Mutating a nanobody against a putative RelE-like toxin

The target was a putative RelE-like toxin protein from Acetobacter.

Target sequence: MSLYSVDMLDAAKKELAALPKTENNQIIKRLIKLQHNPHIPALALSGNLAGCYEIKLRTAGIRAVYSVDDGKMTLLVIAIGKRERKQVYKTASDRFNE

Starting nanobody, numbered sequentially along the chain: EVQLVESGGGLVQPGGSLRLSCAASGYTVSTRHNGWYRQAPGKGREFVAAILDDGSTPYADSVKGRFTISRDNSKNTVYLQMNSLRAEDTAVYYCAAFDVGSVNPAYWGQGTQVTVSS

Modelled complex:
């Protein structure tokens, strides 16, 4: 089976649930497509988030950060939030590196 | 209990069309995300199309423009219209229902075989 399972940190689940329905469904749509191949070079992050990727909802200014465990065939959503003042990336870095 | 039953598969020539049906019970199709997936011999299961609870319809790039997912709420049924079929579309096609509020398929049908061969 070539589908990755999607898992989410509890905090990311709460962040997804807090999004307006339109943005929630946009994130879900993106995750559905990524389950086929979550390794997208153009989405790759660097620095403290090396090994992670991002989903961008450009109009809404929302980002979702995820990592991939090929051994478990799992895409793990780490953080979802506004890109504003890089807050989502700091939050994701803290969760990913703990 | 959620149940999904696919039908409509068969043998078809390249360029032909088929319409797959997925009769759902145990939930109302408009309340969840539903999808079609397929598995070719010797390969993993791959995403084909989904219809979200808001009616939006993402497609895999390989089928976009040729396949159309839809639903009929009065029949509690999800459809996949497949046009311009190609040999590489040969697979077992599975209907899936997602957990409420989830991106993961939780329930699967038994599958229906689609074979595209001259």
């Amino acid at each position: 089976m070539s589908l990755y399972s999607v898992d989410m940190l509890d905090a990311a689940k709460k962040e997804l649930a807090a999004l307006p329905k339109t943005e929630n469904n946009q994130i879900i749509k993106r995750l559905i497509k990524l389950q086929h191949n979550p390794h997208i070079p153009a989405l790759a992050l660097s620095g403290n988030l090396a090994g992670c990727y991002e989903i961008k909802l450009r109009t809404a200014g929302i980002r979702a950060v995820y990592s991939v465990d090929d051994g478990k065939m799992t895409l793990l959503v780490i953080a979802i939030g506004k890109r504003e003042r890089k807050q989502v990336y700091k939050t994701a870095s803290d969760r990913f590196n703990e | 209990e959620v149940q999904l039953v696919e039908s409509g598969g068969g043998l078809v020539q390249p360029g032909g069309s088929l319409r797959l049906s997925c009769a759902a019970s145990g939930y109302t199709v408009s309340t969840r995300h539903n999808g079609w997936y397929r598995q070719a011999p010797g390969k993993g299961r791959e995403f084909v199309a989904a219809i979200l609870d808001d009616g939006s319809t993402p497609y895999a790039d390989s089928v976009k423009g040729r396949f159309t997912i839809s639903r009929d709420n009065s029949k509690n049924t999800v459809y996949l219209q497949m046009n311009s079929l190609r040999a590489e579309d040969t697979a077992v096609y599975y209907c899936a229902a997602f957990d409420v509020g989830s991106v993961n398929p939780a329930y699967w049908g038994q599958g229906t075989q689609v074979t595209v061969s001259s």

All structures here are models, and every effect on binding is a computational judgment of the predicted interface, not a measurement.

The first candidate, D54Q+S102N+V103I+N104R, underperformed the starting design in silico. In that parent, D54 in CDR2 hydrogen-bonded to the target's N25. In CDR3, S102 grazed the target's I28, V103 nestled against its V6, I28 and L31, and N104 hydrogen-bonded to its V6 backbone and to Q35. The mutant could not be placed reliably. All four side chains had grown, so crowding is plausible, but no single mutation can be blamed.

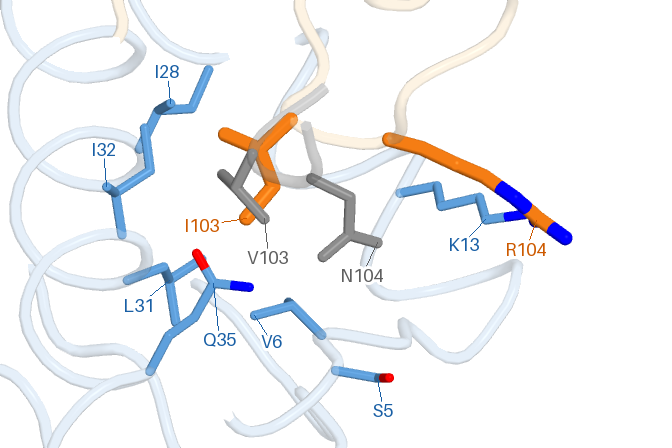
V103I and N104R near the target's V6, I28, L31 and Q35, with old side chains in gray, new ones in orange and target residues in blue. These views use one predicted model apiece and draw its polar contacts as dashes; the text follows the consensus of the predictions, so the two can differ.

S102Y was predicted to be neutral. Where the CDR3 serine had only brushed the target's I28, the tyrosine reached its K13, and the binder's D54 and N104 settled against the target's N25 and S5, respectively. There was apparently room for a ring, but no advantage to it, and the parent stayed.

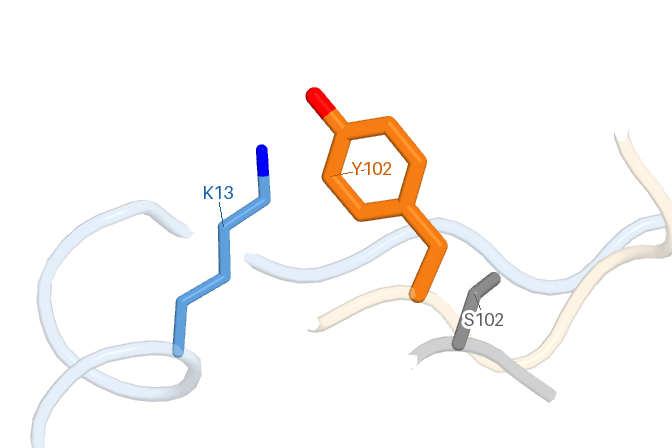
S102Y beside the target's K13.

With L52R, predicted affinity fell sharply. The CDR2 leucine had rested on N25 and K29 of a target helix, and the arginine variant had no dependable pose. Leucine can lie along the hydrocarbon stem of a lysine, whereas arginine probably brought an unwelcome positive charge next to K29.

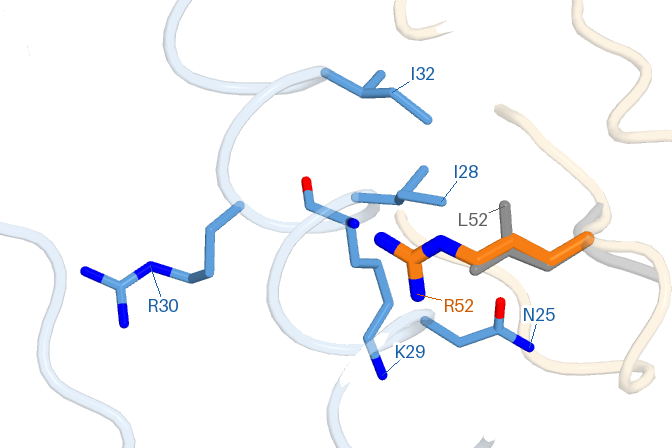
L52R laid onto the parent's pose, near the target's N25, I28, K29 and I32.

N104A scored above the parent. Alanine gave up the hydrogen bonds to the target's V6 backbone and Q35, keeping only a light touch on V6, while the backbone of the binder's Y59 gained a hydrogen bond to the target's K33. A small shift in seating may have helped, but the local contacts do not explain the gain. This became the new parent.

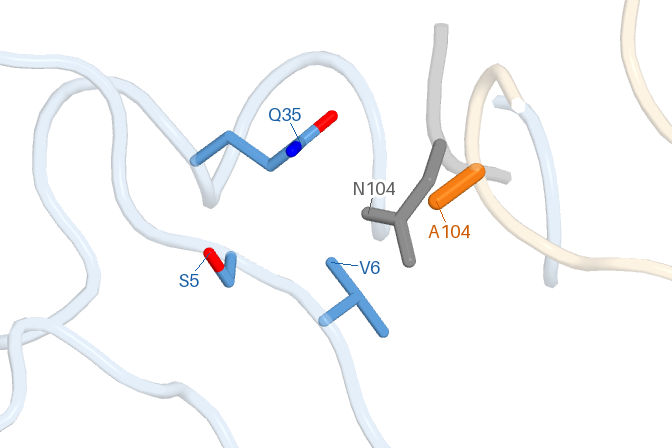
N104A with the target's S5, V6 and Q35.

Predicted binding was much weaker with D54Y. The aspartate had sat against the target's N25 and hydrogen-bonded to it, and the tyrosine variant could not be docked with any certainty. A short, acidic side chain likely suits this spot on the lysine-bearing helix better than a bulky ring.

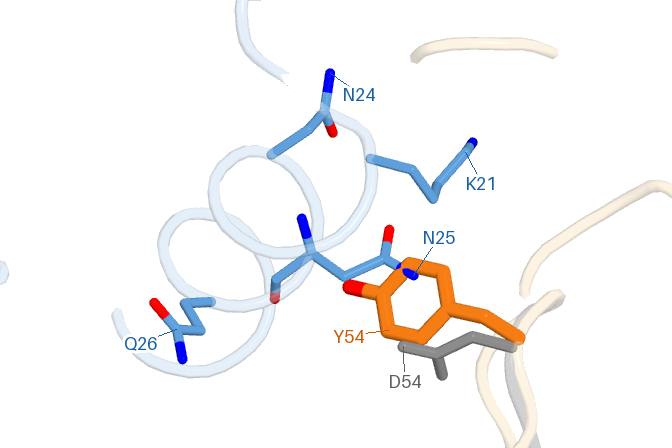
D54Y laid onto the parent's pose, near the target's K21, N24, N25 and Q26.

F98W, in CDR3, outperformed the parent in silico. Both rings leaned on the target's I32, and the broader indole may have covered that hydrophobic side chain more fully. Elsewhere, the binder's S56 gained a hydrogen bond to the target's K29, while the one from Y59 to K33 disappeared. The tryptophan was carried forward alongside N104A.

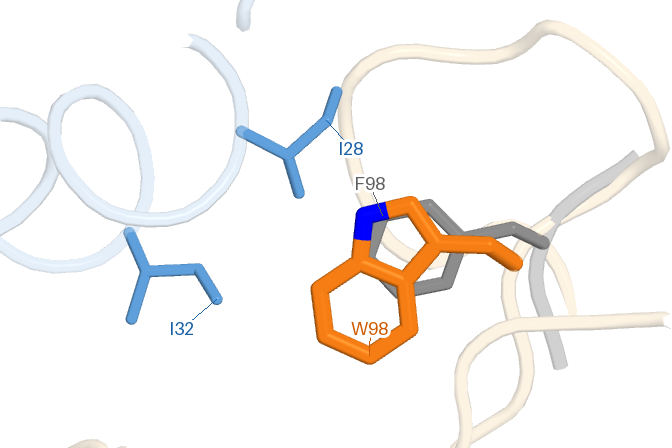
F98W with the target's I28 and I32.

G101L left predicted affinity about where it was. The CDR3 glycine had no consistent partner, and the leucine just skimmed the target's L16 and A17, perhaps too lightly to matter. The parent was unchanged.

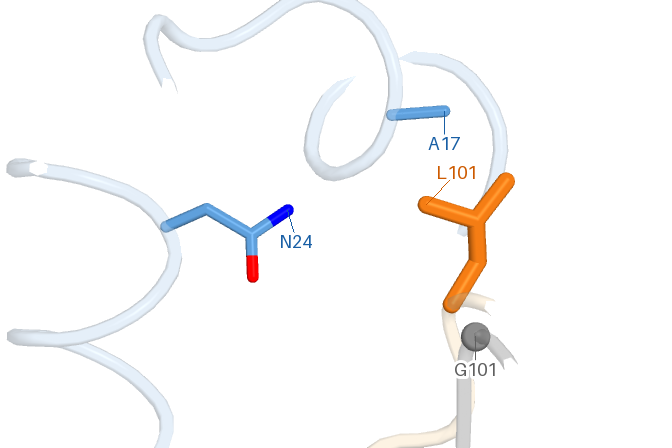
G101L near the target's A17 and N24.

H33L+D53E+S56F+S102G scored far below the parent. In CDR2, D53 had formed a salt bridge with the target's K21 and a hydrogen bond with N25, but the longer glutamate held neither. F56 lay against the target's N25 and K29 in place of the serine's hydrogen bond, and the binder's L52 lost touch with K29. In CDR1, leucine loosened the hold that H33 had on the target's I28, which G102 grazed much as serine had. New contacts from the binder's Y37 to Q35 and D54 to K21 did not compensate. The lost polar contacts were a likely cause, though the mutations could not be separated.

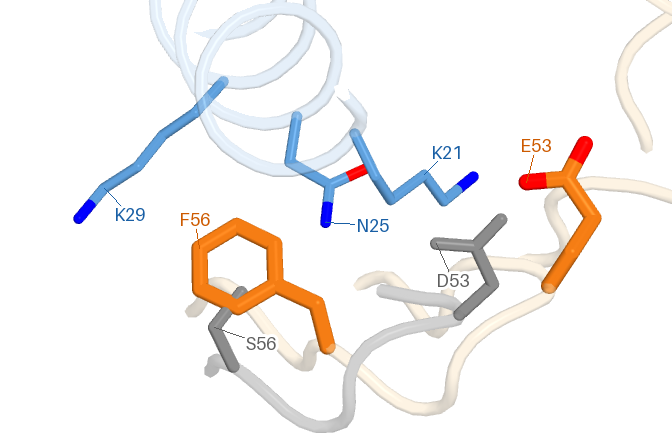
S56F and D53E with the target's K21, N25 and K29.

A104S made little difference to predicted binding. Alanine now sat against the target's V6, while serine only brushed V6 and Q35. Its hydroxyl found no hydrogen bond, and alanine stayed.

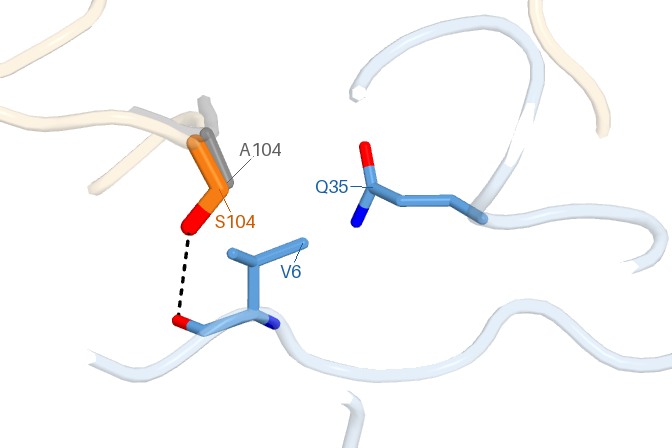
A104S beside the target's V6 and Q35.

H33Q was predicted to be strongly deleterious. The histidine had rested on the target's I28, and with glutamine no convincing pose emerged. A compact, flat ring may fit there, or support the neighboring loops, in a way that a flexible amide cannot.

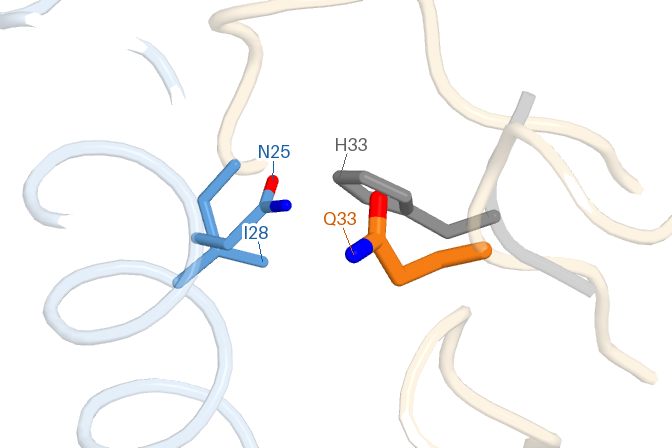
H33Q near the target's N25 and I28.

For H33Y+L52F+D54E+P105W, predicted affinity dropped steeply. Each new side chain nevertheless found partners on the target. Y33 added a hydrogen bond to N25, F52 extended the leucine's reach to I28 and I32, and E54 kept the bond to N25 while forming a salt bridge with K29. In CDR3, W105 met I32, where proline had only grazed Q35. However, the binder's D53 lost its hydrogen bond to N25, and its V103 came away from V6 and I28. The added bulk may have displaced contacts worth more than the new ones.

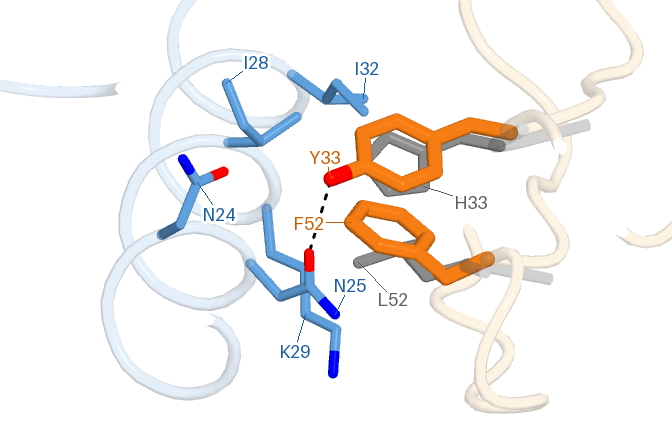
L52F and H33Y with the target's N25, I28, K29 and I32.

D53A underperformed by a wide margin in silico. Alanine made no lasting contact, giving up both the salt bridge to the target's K21 and the hydrogen bond to N25. This single mutation showed how much the predictions depended on the aspartate. Since glutamate had also lost those contacts, length probably mattered as well as charge.

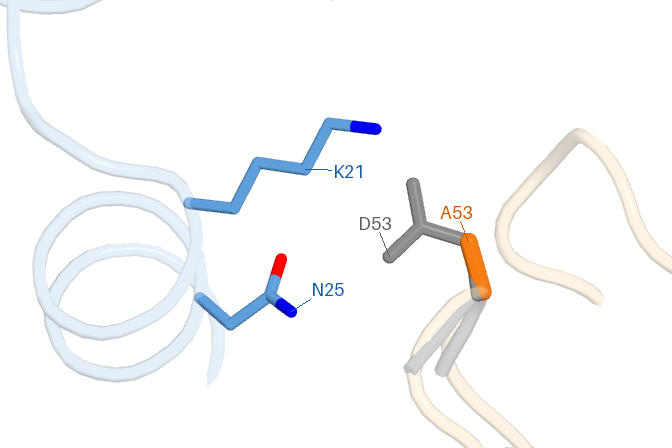
D53A near the target's K21 and N25.

Y59N scored level with the parent. The CDR2 tyrosine had only a glancing contact with the target's K33, and asparagine had no regular partner, suggesting that the ring contributed little.

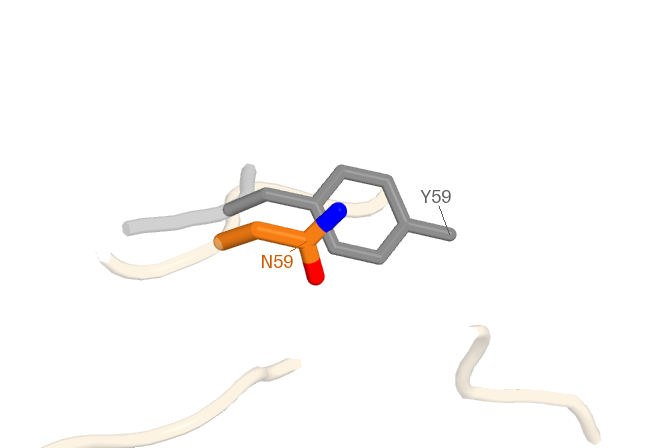
Y59N, with no target residue close enough to be drawn.

Y59D was likewise predicted to be neutral. Despite its charge, the aspartate did not pair with the target's K33, presumably because it was not positioned to reach it. The parent remained N104A+F98W.

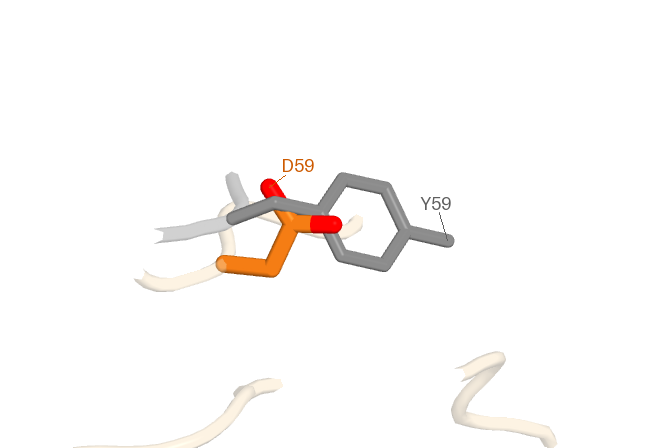
Y59D, with no target residue near enough to appear.

P58D+G101L+V103A+A104N gave much stronger predicted binding. In CDR2, proline had simply rested on the target's K29, whereas D58 kept that contact and formed a salt bridge with K33. The backbones of the binder's T57 and Y59 hydrogen-bonded to K29 and K33, respectively, and its framework F47 also met K33. In CDR3, L101 now sat firmly on the target's L16 and A17. A103 kept the valine's contacts with V6 and L31 but let go of M8 and I28, and the restored N104 again bonded to the V6 backbone and Q35. The binder's H33 lost its contact with I28.

Leucine at 101 had been neutral alone, and asparagine at 104 had earlier scored below alanine, so context seemed to matter. The smaller A103 may have let CDR3 settle differently, or the new salt bridge may have driven the gain, but neither was tested alone. All four mutations went into the new parent.

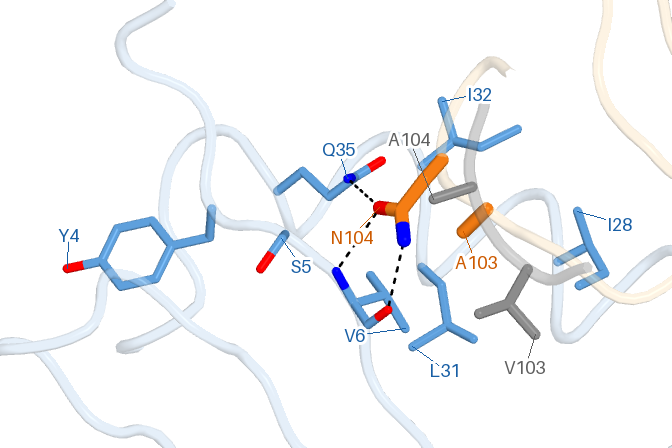
V103A and A104N with the target's V6, I28, L31 and Q35.

D54E+S102N+A103V+N104K scored well below that parent, a large predicted loss. E54 still bonded to the target's N25, and N102 grazed I28 as serine had. V103 traded the target's L31 for M8, while K104 kept the V6 backbone bond but lost the one to Q35. The binder's H33 regained I28, and its L101 slipped off L16. This was consistent with larger side chains unseating CDR3, without showing which was responsible.

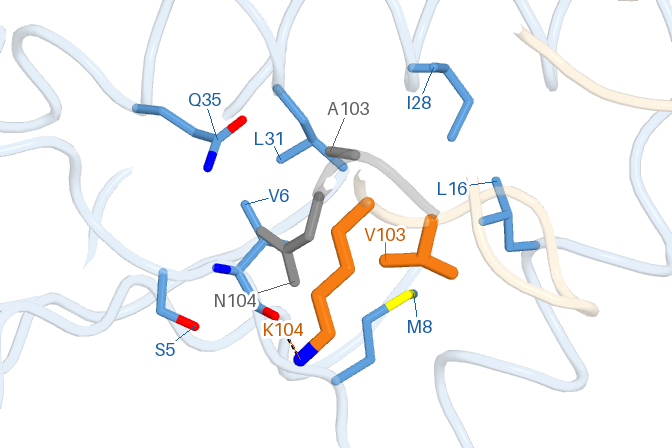
A103V and N104K with the target's V6, M8, L31 and Q35.

L52F+D53G+D54F+A103V was predicted to be highly deleterious. It had no trustworthy pose, so new contacts could not be assessed. The mutations replaced the CDR2 residues that had held the target's K21, N25 and K29, and enlarged the alanine against V6 and L31. Removing D53 and putting a ring at 54 had each been costly alone, so both were likely contributors.

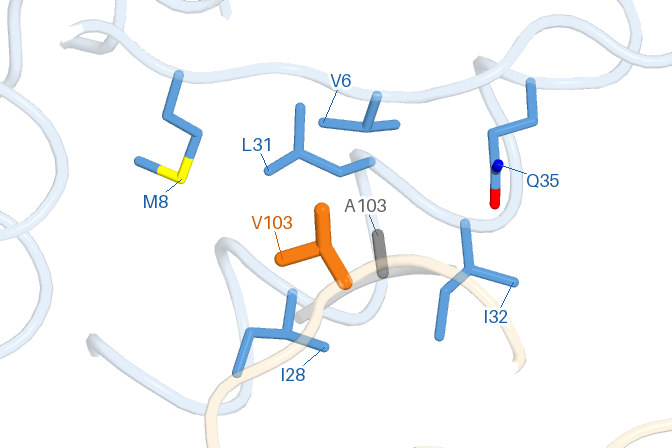
A103V near the target's V6, M8, I28 and L31.

The best design overall carried P58D+F98W+G101L+V103A, with position 104 back at its original asparagine. It scored far above the starting nanobody, and its interface was predicted with confidence.

Final sequence: EVQLVESGGGLVQPGGSLRLSCAASGYTVSTRHNGWYRQAPGKGREFVAAILDDGSTDYADSVKGRFTISRDNSKNTVYLQMNSLRAEDTAVYYCAAWDVLSANPAYWGQGTQVTVSS

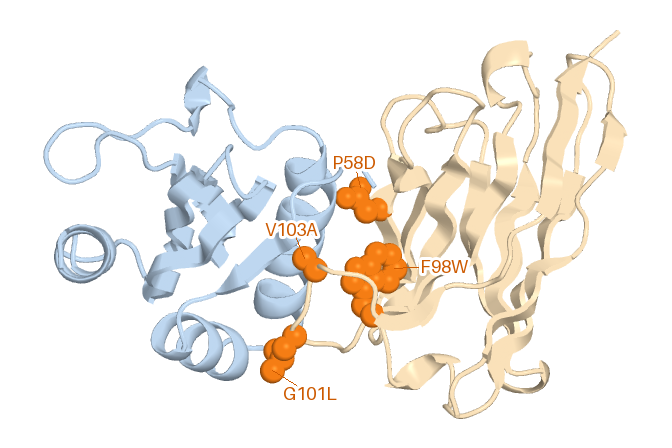
The whole final complex, with the target in pale blue, the binder in pale orange and side chains that differ from the start as orange spheres.

Against this target, the predictions favor short acidic and polar side chains in CDR2, facing the helix that carries K21, N25, K29 and K33. The binder's D53 pairs with K21 and N25, D54 with N25, S56 with K29 and D58 with K33, while L52 lies across N25 and K29. Single mutations give the firmest support to D53, D54 and L52, and to histidine at 33 in CDR1. The framework's F47 meets the target's I32, K33 and H36, and its Y37 meets L3, though neither was varied.

In CDR3, the predictions favor tryptophan at 98 over the target's I32 and, as part of a combination, leucine at 101 against L16 and A17 with alanine at 103 against V6 and L31. Position 104 accepts alanine, serine or asparagine, depending on context, and the side chains at 59 and 102 appear forgiving. They disfavor arginine at 52, alanine at 53, tyrosine at 54 and glutamine at 33. On weaker evidence from combinations, they also argue against glutamate at 53 or 54, long basic residues at 104, and crowding the target's helix with extra aromatic rings, even when those rings add contacts.